Substitutions in a minibinder against a TonB-dependent receptor

The binder covers a surface of strands and loops on a TonB-dependent receptor from Flavobacteriaceae, where aromatic and aliphatic side chains lie among acidic and other polar ones. The binder itself is an 88-residue chain of helices and loops.

Target sequence: MKQLAILFFILFTTSAIAQDTGLIVGKILDKEMDNTPLPFANVSIKGTSNSVTSDISGMFLFENLKDGDYTLVCNFAGYETKEIKVHVDSYHPAEIKLSLEAFSLPITEVASAQNIDKKEI

Starting binder: SDEKLAARAGRRPVSLKALMISADEFVAELSEVAGDDPAGRAFVEEIRAVPDEPNPEIDSSQMTREQLRLFLEALRRGRRKMYERLAQ

The predicted pose of the binder on its target:
């Protein structure tokens, strides 16, 4: 009885050992420039202080992640923030691409409100 | 609506560092976009008064729709300059 319980605990503890080997690799693209790589965009893991910046090729990397689900938040000045959910495990290294769009004022909303002076927009 | 636009654009700090552009260069771009309009000139002076810190925060949630339009266009011009410098 005791020997079976000890063996049972050993099996569960060994199978429950997680390794921090998870990776997220991605590329940030500028939709305003025909998906040219977007350098210096900030990418952070939501709810943490873990953040990186895309390089000159638009690439970023998070490494040493525990298995699990992550939400990435991508920011660049004058662009709409994008969030993407990513699943990370030892069998599924996450590879993603994010295309950011510049924030712009809706033309129809402005036209409606101002009774059109097109030179101002 | 204007509230939705301001919330989407203005809830986050805007960093000029990412554009590889100085505060003075950004103010120059904003001044060109604002032109001679007195309200636009006043807005340029408000932005010029923001402290020049390593990571200045500009709160666009307080901007009028026209101020936001000028601000976003100045950011677009700054992005173009960033790409030009990277193409060197």
């Amino acid at each position: 009885m005791k020997q079976l319980a000890i063996l049972f605990f050993i099996l569960f503890t060994t199978s429950a050992i997680a390794q921090d080997t998870g990776l997220i690799v991605g590329k940030i693209l500028d939709k305003e420039m025909d998906n040219t790589p977007l350098p210096f965009a900030n990418v952070s893991i939501k709810g943490t202080s873990n953040s990186v910046t895309s390089d000159i090729s638009g690439m970023f990397l998070f490494e040493n992640l525990k298995d699990g689900d992550y939400t990435l938040v991508c920011n660049f000045a004058g662009y709409e923030t994008k969030e993407i959910k990513v699943h990370v495990d030892s069998y599924h290294p996450a590879e993603i691409k994010l295309s950011l769009e510049a924030f712009s004022l809706p033309i129809t909303e402005v036209a409606s409100a101002q009774n059109i002076d097109k030179k101002e927009i | 609506s204007d509230e939705k636009l301001a919330a989407r654009a203005g809830r986050r700090p805007v960093s000029l560092k990412a554009l590889m552009i100085s505060a003075d260069e950004f103010v120059a771009e904003l001044s060109e976009v604002a032109g001679d309009d007195p309200a636009g000139r006043a807005f340029v002076e408000e932005i010029r008064a923001v402290p020049d810190e390593p990571n200045p925060e500009i709160d666009s949630s307080q901007m009028t729709r026209e101020q936001l339009r000028l601000f976003l266009e100045a950011l677009r011009r700054g992005r173009r300059k960033m790409y030009e410098r990277l193409a060197q």

All structures and outcomes here come from computational prediction and assessment of the interface, not from measurement. Each candidate carries substitutions in the current lead, the best binder so far, which at first is the starting design.

1. What follows from L to I at position 5, R to Q at position 69 and R to F at position 79? Binder L5 touches target F103, L105 and P106, binder R69 touches target L105, and binder R79 lies against target Y79 and hydrogen-bonds to it. Result: The combination is predicted to be very harmful, with no reliable placement of the binder. Phenylalanine cannot make arginine's hydrogen bond, which may contribute.

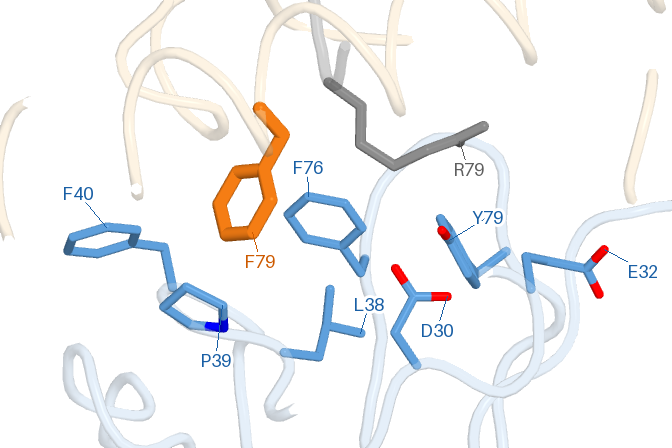
R to F at position 79, with the old side chain gray, the new one orange, and target residues including F76 and Y79 blue. Each close-up shows one of several predicted models, with close polar atoms joined by dashes; only those that persist from model to model count as bonds in the text.

2. How does the binder fare with A to F at position 9 and L to R at position 86? Binder A9 meets target F103, while binder L86 rests on target P39 and F40. Result: This pair is predicted to be very harmful, and the bound arrangement is uncertain. Crowding near target F103 or a charge against nonpolar rings could be responsible.

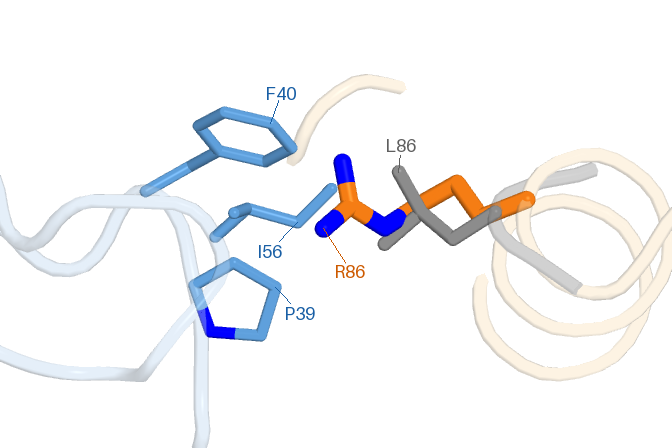
L to R at position 86, beside target P39, F40 and I56.

3. What about R to L at position 12 and M to G at position 20, both in a loop? Binder R12 touches and hydrogen-bonds to target N75, and binder M20 touches target F40. Result: The pair is predicted to be helpful and gives a new current lead. Binder L12 meets target F103, G20 has no steady contact, and binder P13 and R79 gain contacts with target N75 and F76, respectively. Leucine plausibly suits the aromatic ring, though neither substitution is tested alone.

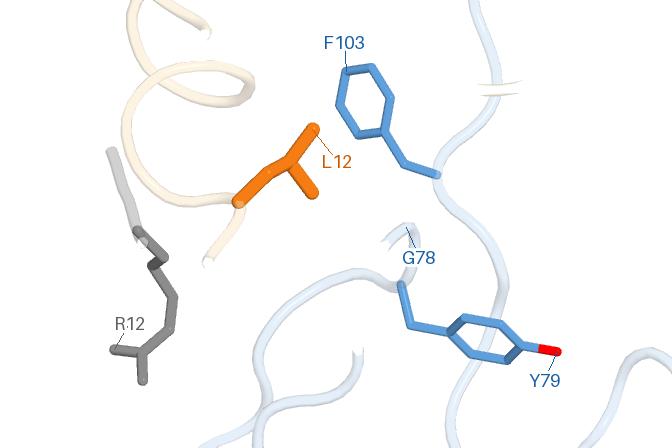
R to L at position 12, with target G78, Y79 and F103.

4. What happens with L to Q at position 68 and Y to T at position 83, in the fourth helix? Binder L68 touches target L105, while binder Y83 hydrogen-bonds to target D30 and touches target M33 and P39. Result: The change is predicted to be very harmful, leaving no dependable model of the complex. Glutamine may suit a greasy neighbor poorly, and threonine is probably too short to reach target D30.

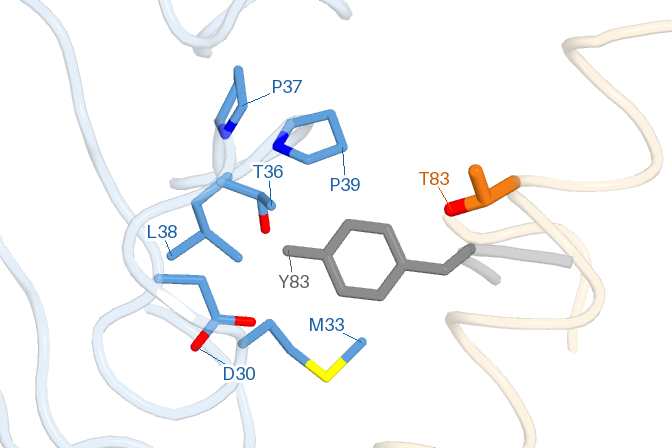
Y to T at position 83, near target D30, M33 and P39.

5. What is the effect of L to G at position 12, I to V at position 58 and Q to E at position 67? Only binder L12 has a steady contact, with target F103. Result: Together they are predicted to be very harmful, and the binder's placement is unclear. Losing leucine's packing while loosening the loop is a plausible cause.

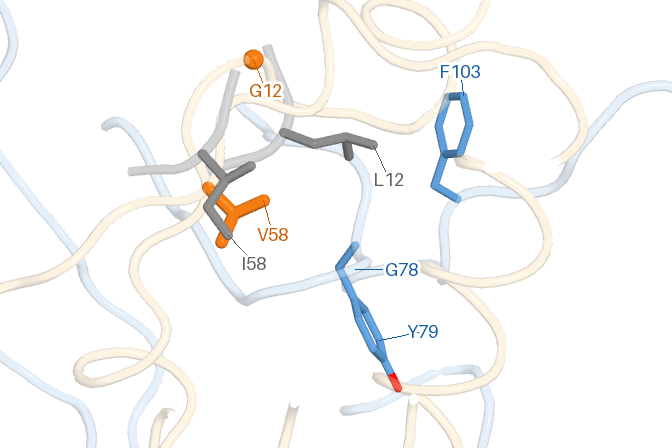
L to G at position 12 and I to V at position 58, with target G78, Y79 and F103.

6. How do P to K at position 13 and A to L at position 23 fare? Binder P13 touches target N75, whereas binder A23 has no lasting target contact. Result: They are predicted to be helpful, and both are carried forward. Neither new residue steadily touches the target, but binder R8 gains a hydrogen bond to the target S104 backbone, and binder L12 reaches target G78. Removing proline may let the loop settle differently.

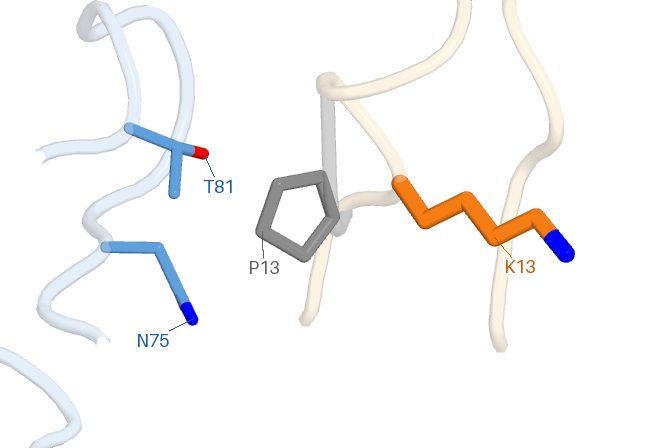
P to K at position 13, near target N75 and T81.

7. What comes of L to R at position 12 and G to L at position 20? Binder L12 sits against target G78 and F103, while binder G20 has no regular partner. Result: This candidate is predicted to be very harmful and cannot be placed reliably. Lost leucine packing may matter, but the explanation is incomplete, since the starting design accommodates arginine at 12 and a large residue at 20.

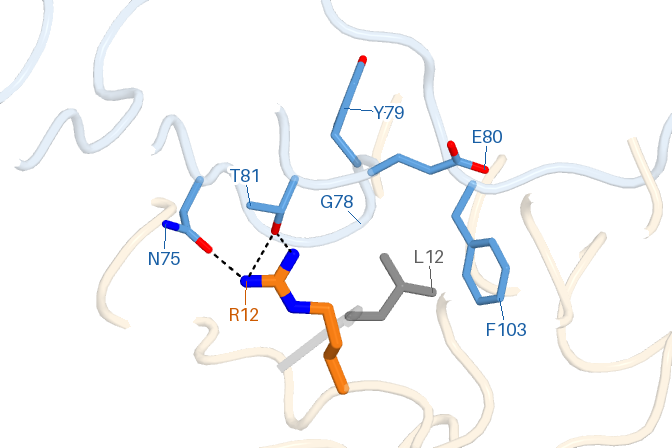
L to R at position 12, near target N75, G78 and F103.

8. What about R to A at position 8, A to P at position 18 and R to E at position 65? Binder R8 forms a salt bridge with target E80, touches target F103 and hydrogen-bonds to the target S104 backbone. Binder A18 grazes target F40 and F76, and binder R65 grazes target L105, P106 and T108. Result: The set is predicted to be very harmful. The binder shifts: its A8 retains only target F103, its P18 keeps the faint contacts, and its E65 hydrogen-bonds to target T108. Binder R79 and Y83 gain contacts with target D30, while binder L5, R11 and L12 lose contacts. Removing R8's polar links may unseat the first helix.

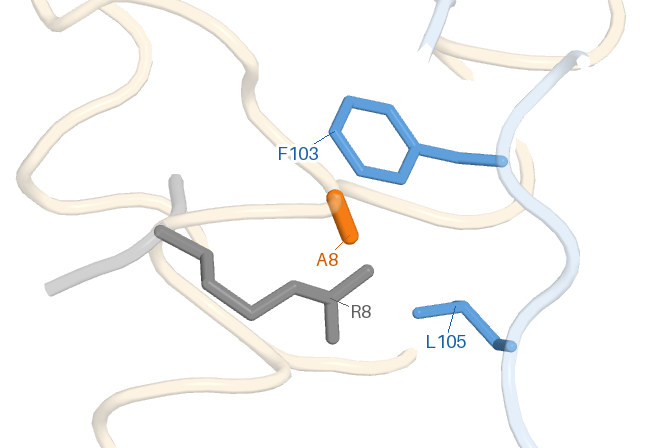
R to A at position 8, with target F103 and L105.

9. What follows from R to S at position 11, S to Q at position 15 and Y to F at position 83? Binder R11 has a backbone hydrogen bond to target T81, and binder S15 brushes target A77. Binder Y83 hydrogen-bonds to target D30 and touches target M33 and P39. Result: These are predicted to be very harmful, with no clear bound arrangement. Phenylalanine keeps the ring but lacks the hydroxyl, so the bond to target D30 may matter, although the other substitutions could contribute.

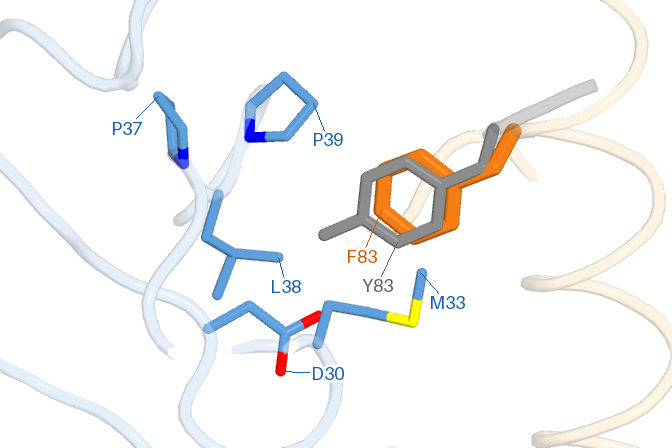
Y to F at position 83, near target D30, M33 and P39.

10. How does the binder respond to R to M at position 8 and R to D at position 79? Binder R8 engages target E80, F103 and S104, while binder R79 lies against target F76 and Y79, hydrogen-bonding to the latter. Result: The pair is predicted to be very harmful, and no trustworthy placement emerges. Methionine cannot form a salt bridge, and aspartate may be repelled by target D30 and E32.

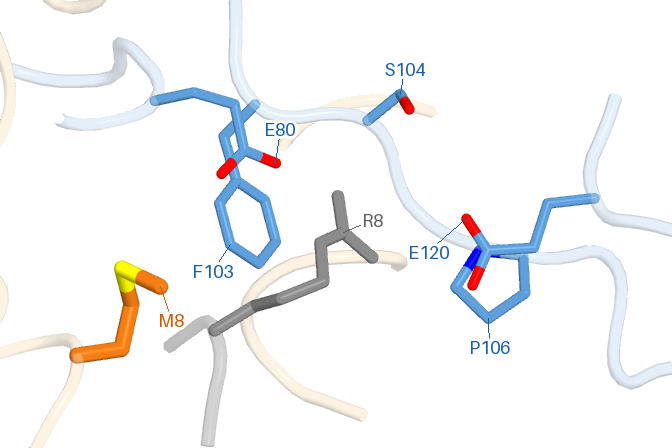
R to M at position 8, near target E80, F103 and S104.

11. What happens with I to M at position 21, I to V at position 58 and S to P at position 60? None of these loop residues steadily touches the target. Result: The trio is predicted to be helpful, and this candidate becomes the current lead. The new residues also lack steady contacts, but binder A18 now rests on target F76. The contacts do not clearly explain the gain, which may be indirect.

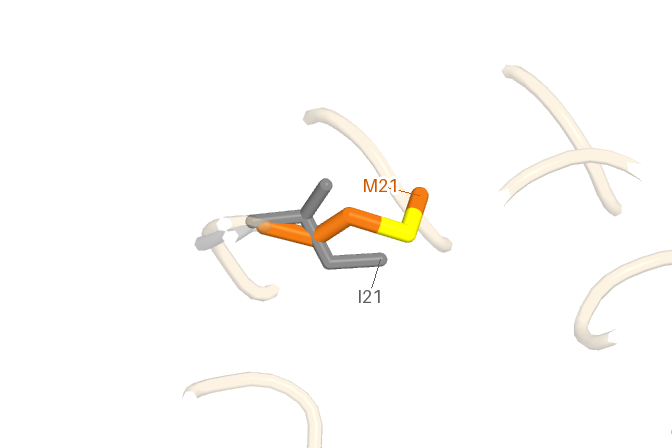
I to M at position 21, with no target residue close enough to draw.

12. What is the effect of L to V at position 5 and R to H at position 79? Binder L5 touches target F103 and L105, and binder R79 touches target F76 and Y79, hydrogen-bonding to the tyrosine. Result: The change is predicted to be very harmful. Binder V5 touches target P106 instead, while binder H79 keeps both rings but hydrogen-bonds to target D30. Binder A9 gains target F103, and binder Y83 bonds to the target P37 backbone. These gains apparently cannot replace what the longer side chains provide.

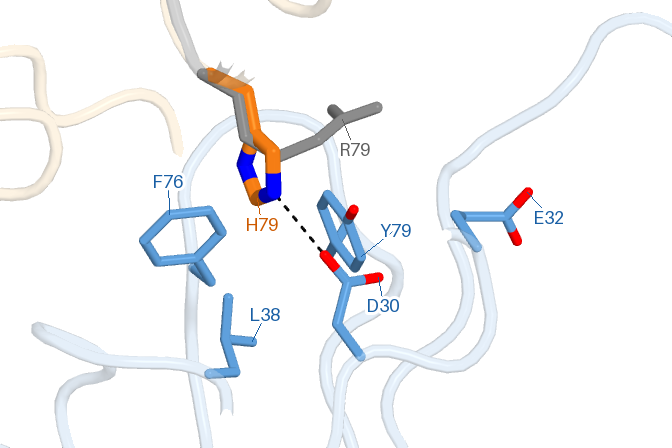
R to H at position 79, near target D30, F76 and Y79.

13. How do R to F at position 8 and Y to I at position 83 fare? Binder R8 engages target E80, F103 and S104, while binder Y83 hydrogen-bonds to target D30 and touches target M33. Result: They are predicted to be very harmful, leaving the complex poorly defined. Neither new side chain can bond to an acidic partner, a likely reason.

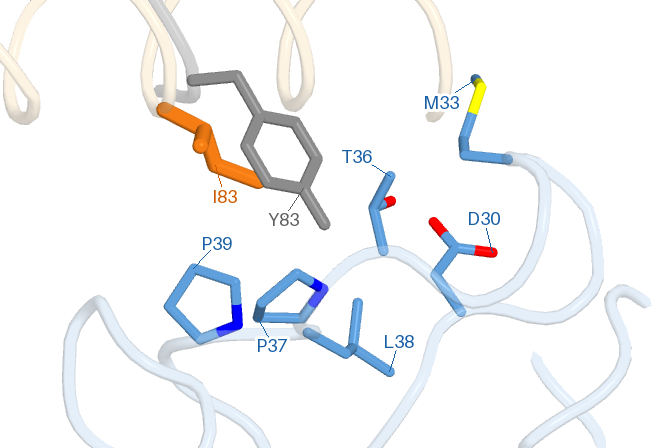
Y to I at position 83, near target D30, M33 and P39.

14. What comes of L to N at position 12 and K to A at position 13? Binder L12 touches target G78 and F103. In the current lead, K13 touches target N75 and shares a backbone hydrogen bond with target G78. Result: This pair is predicted to be very harmful, with the binder's position unresolved. Polar asparagine probably suits target F103 poorly, and alanine offers less packing surface.

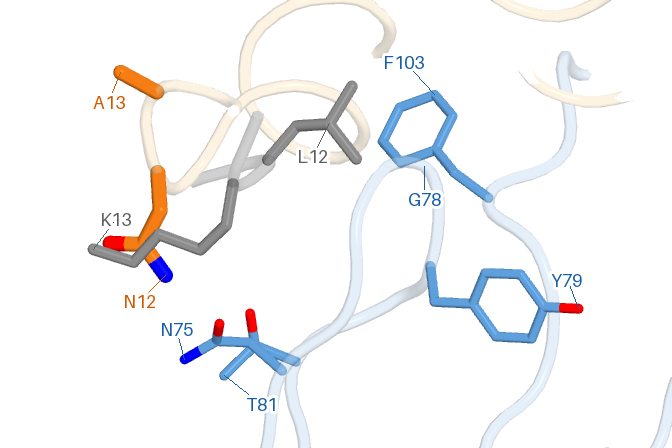
L to N at position 12 and K to A at position 13, near target N75, G78 and F103.

15. What about A to L at position 18, R to E at position 69 and L to F at position 86? Binder A18 touches target F76, binder R69 touches target L105, and binder L86 touches target P39, F40 and I56. Result: The combination is predicted to be very harmful. Binder L18 meets target N42 instead, binder E69 keeps target L105, and binder F86 loses target P39. The larger side chains may fit poorly, and the charge reversal could also contribute.

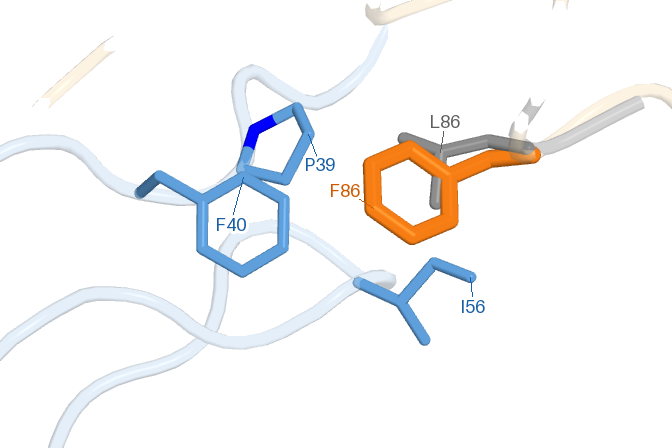
L to F at position 86, beside target P39, F40 and I56.

16. What follows from R to W at position 8 and L to S at position 68? Binder R8 engages target E80, F103 and S104, and binder L68 covers target F103 and L105. Result: Together they are predicted to be very harmful, with no dependable placement. Tryptophan cannot keep the salt bridge, and serine probably leaves nonpolar surface uncovered.

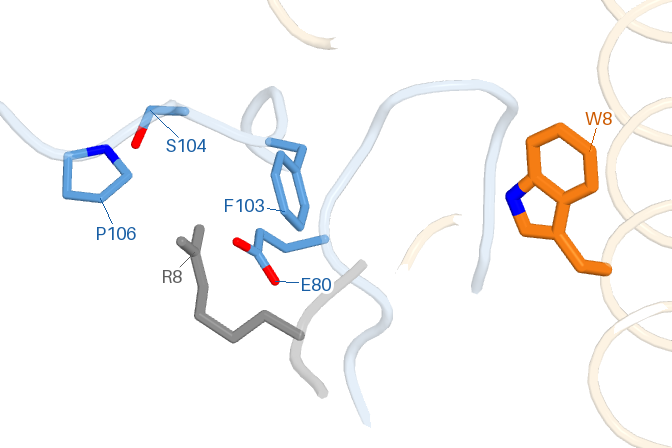
R to W at position 8, near target E80, F103 and S104.

17. What happens with S to W at position 15 and R to M at position 79? Binder S15 brushes target A77, while binder R79 touches target F76 and Y79 and hydrogen-bonds to the latter. Result: The pair is predicted to be very harmful, and the bound arrangement is uncertain. Methionine's lack of a hydrogen-bond donor or tryptophan's bulk could explain this.

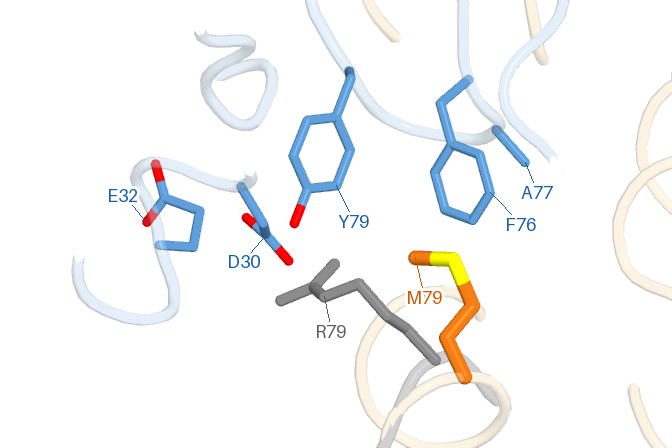
R to M at position 79, near target D30, F76 and Y79.

The best design is candidate 11, which combines the substitutions of candidates 3, 6 and 11 and is predicted to be far better than the start, with a confidently modelled interface.

Final binder: SDEKLAARAGRLKVSLKALGMSLDEFVAELSEVAGDDPAGRAFVEEIRAVPDEPNPEVDPSQMTREQLRLFLEALRRGRRKMYERLAQ

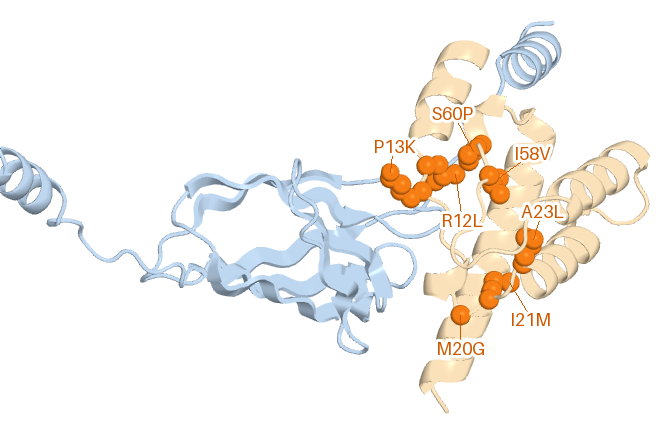
The final complex, with the target pale blue, the binder pale orange and side chains that differ from the start as orange spheres.

The predictions favor nonpolar cover for two target patches. Binder leucines 5, 12, 68 and 72 gather around target F103 and L105, while binder A18, L19, L75, M82 and L86 cover the patch formed by target P39, F40, I56, F76 and A77. They also favor side chains that both pack and make polar bonds: arginine at binder position 8 for target E80 and S104, arginine at 79 for target Y79, and tyrosine at 83 for target D30.

Because substitutions come in groups, each position's preference is an inference. The favored candidates mostly alter loops and retain binder R8, R79 and Y83. The predictions argue against replacing those three, putting polar residues at 12 or 68, or adding bulk or charge at 86.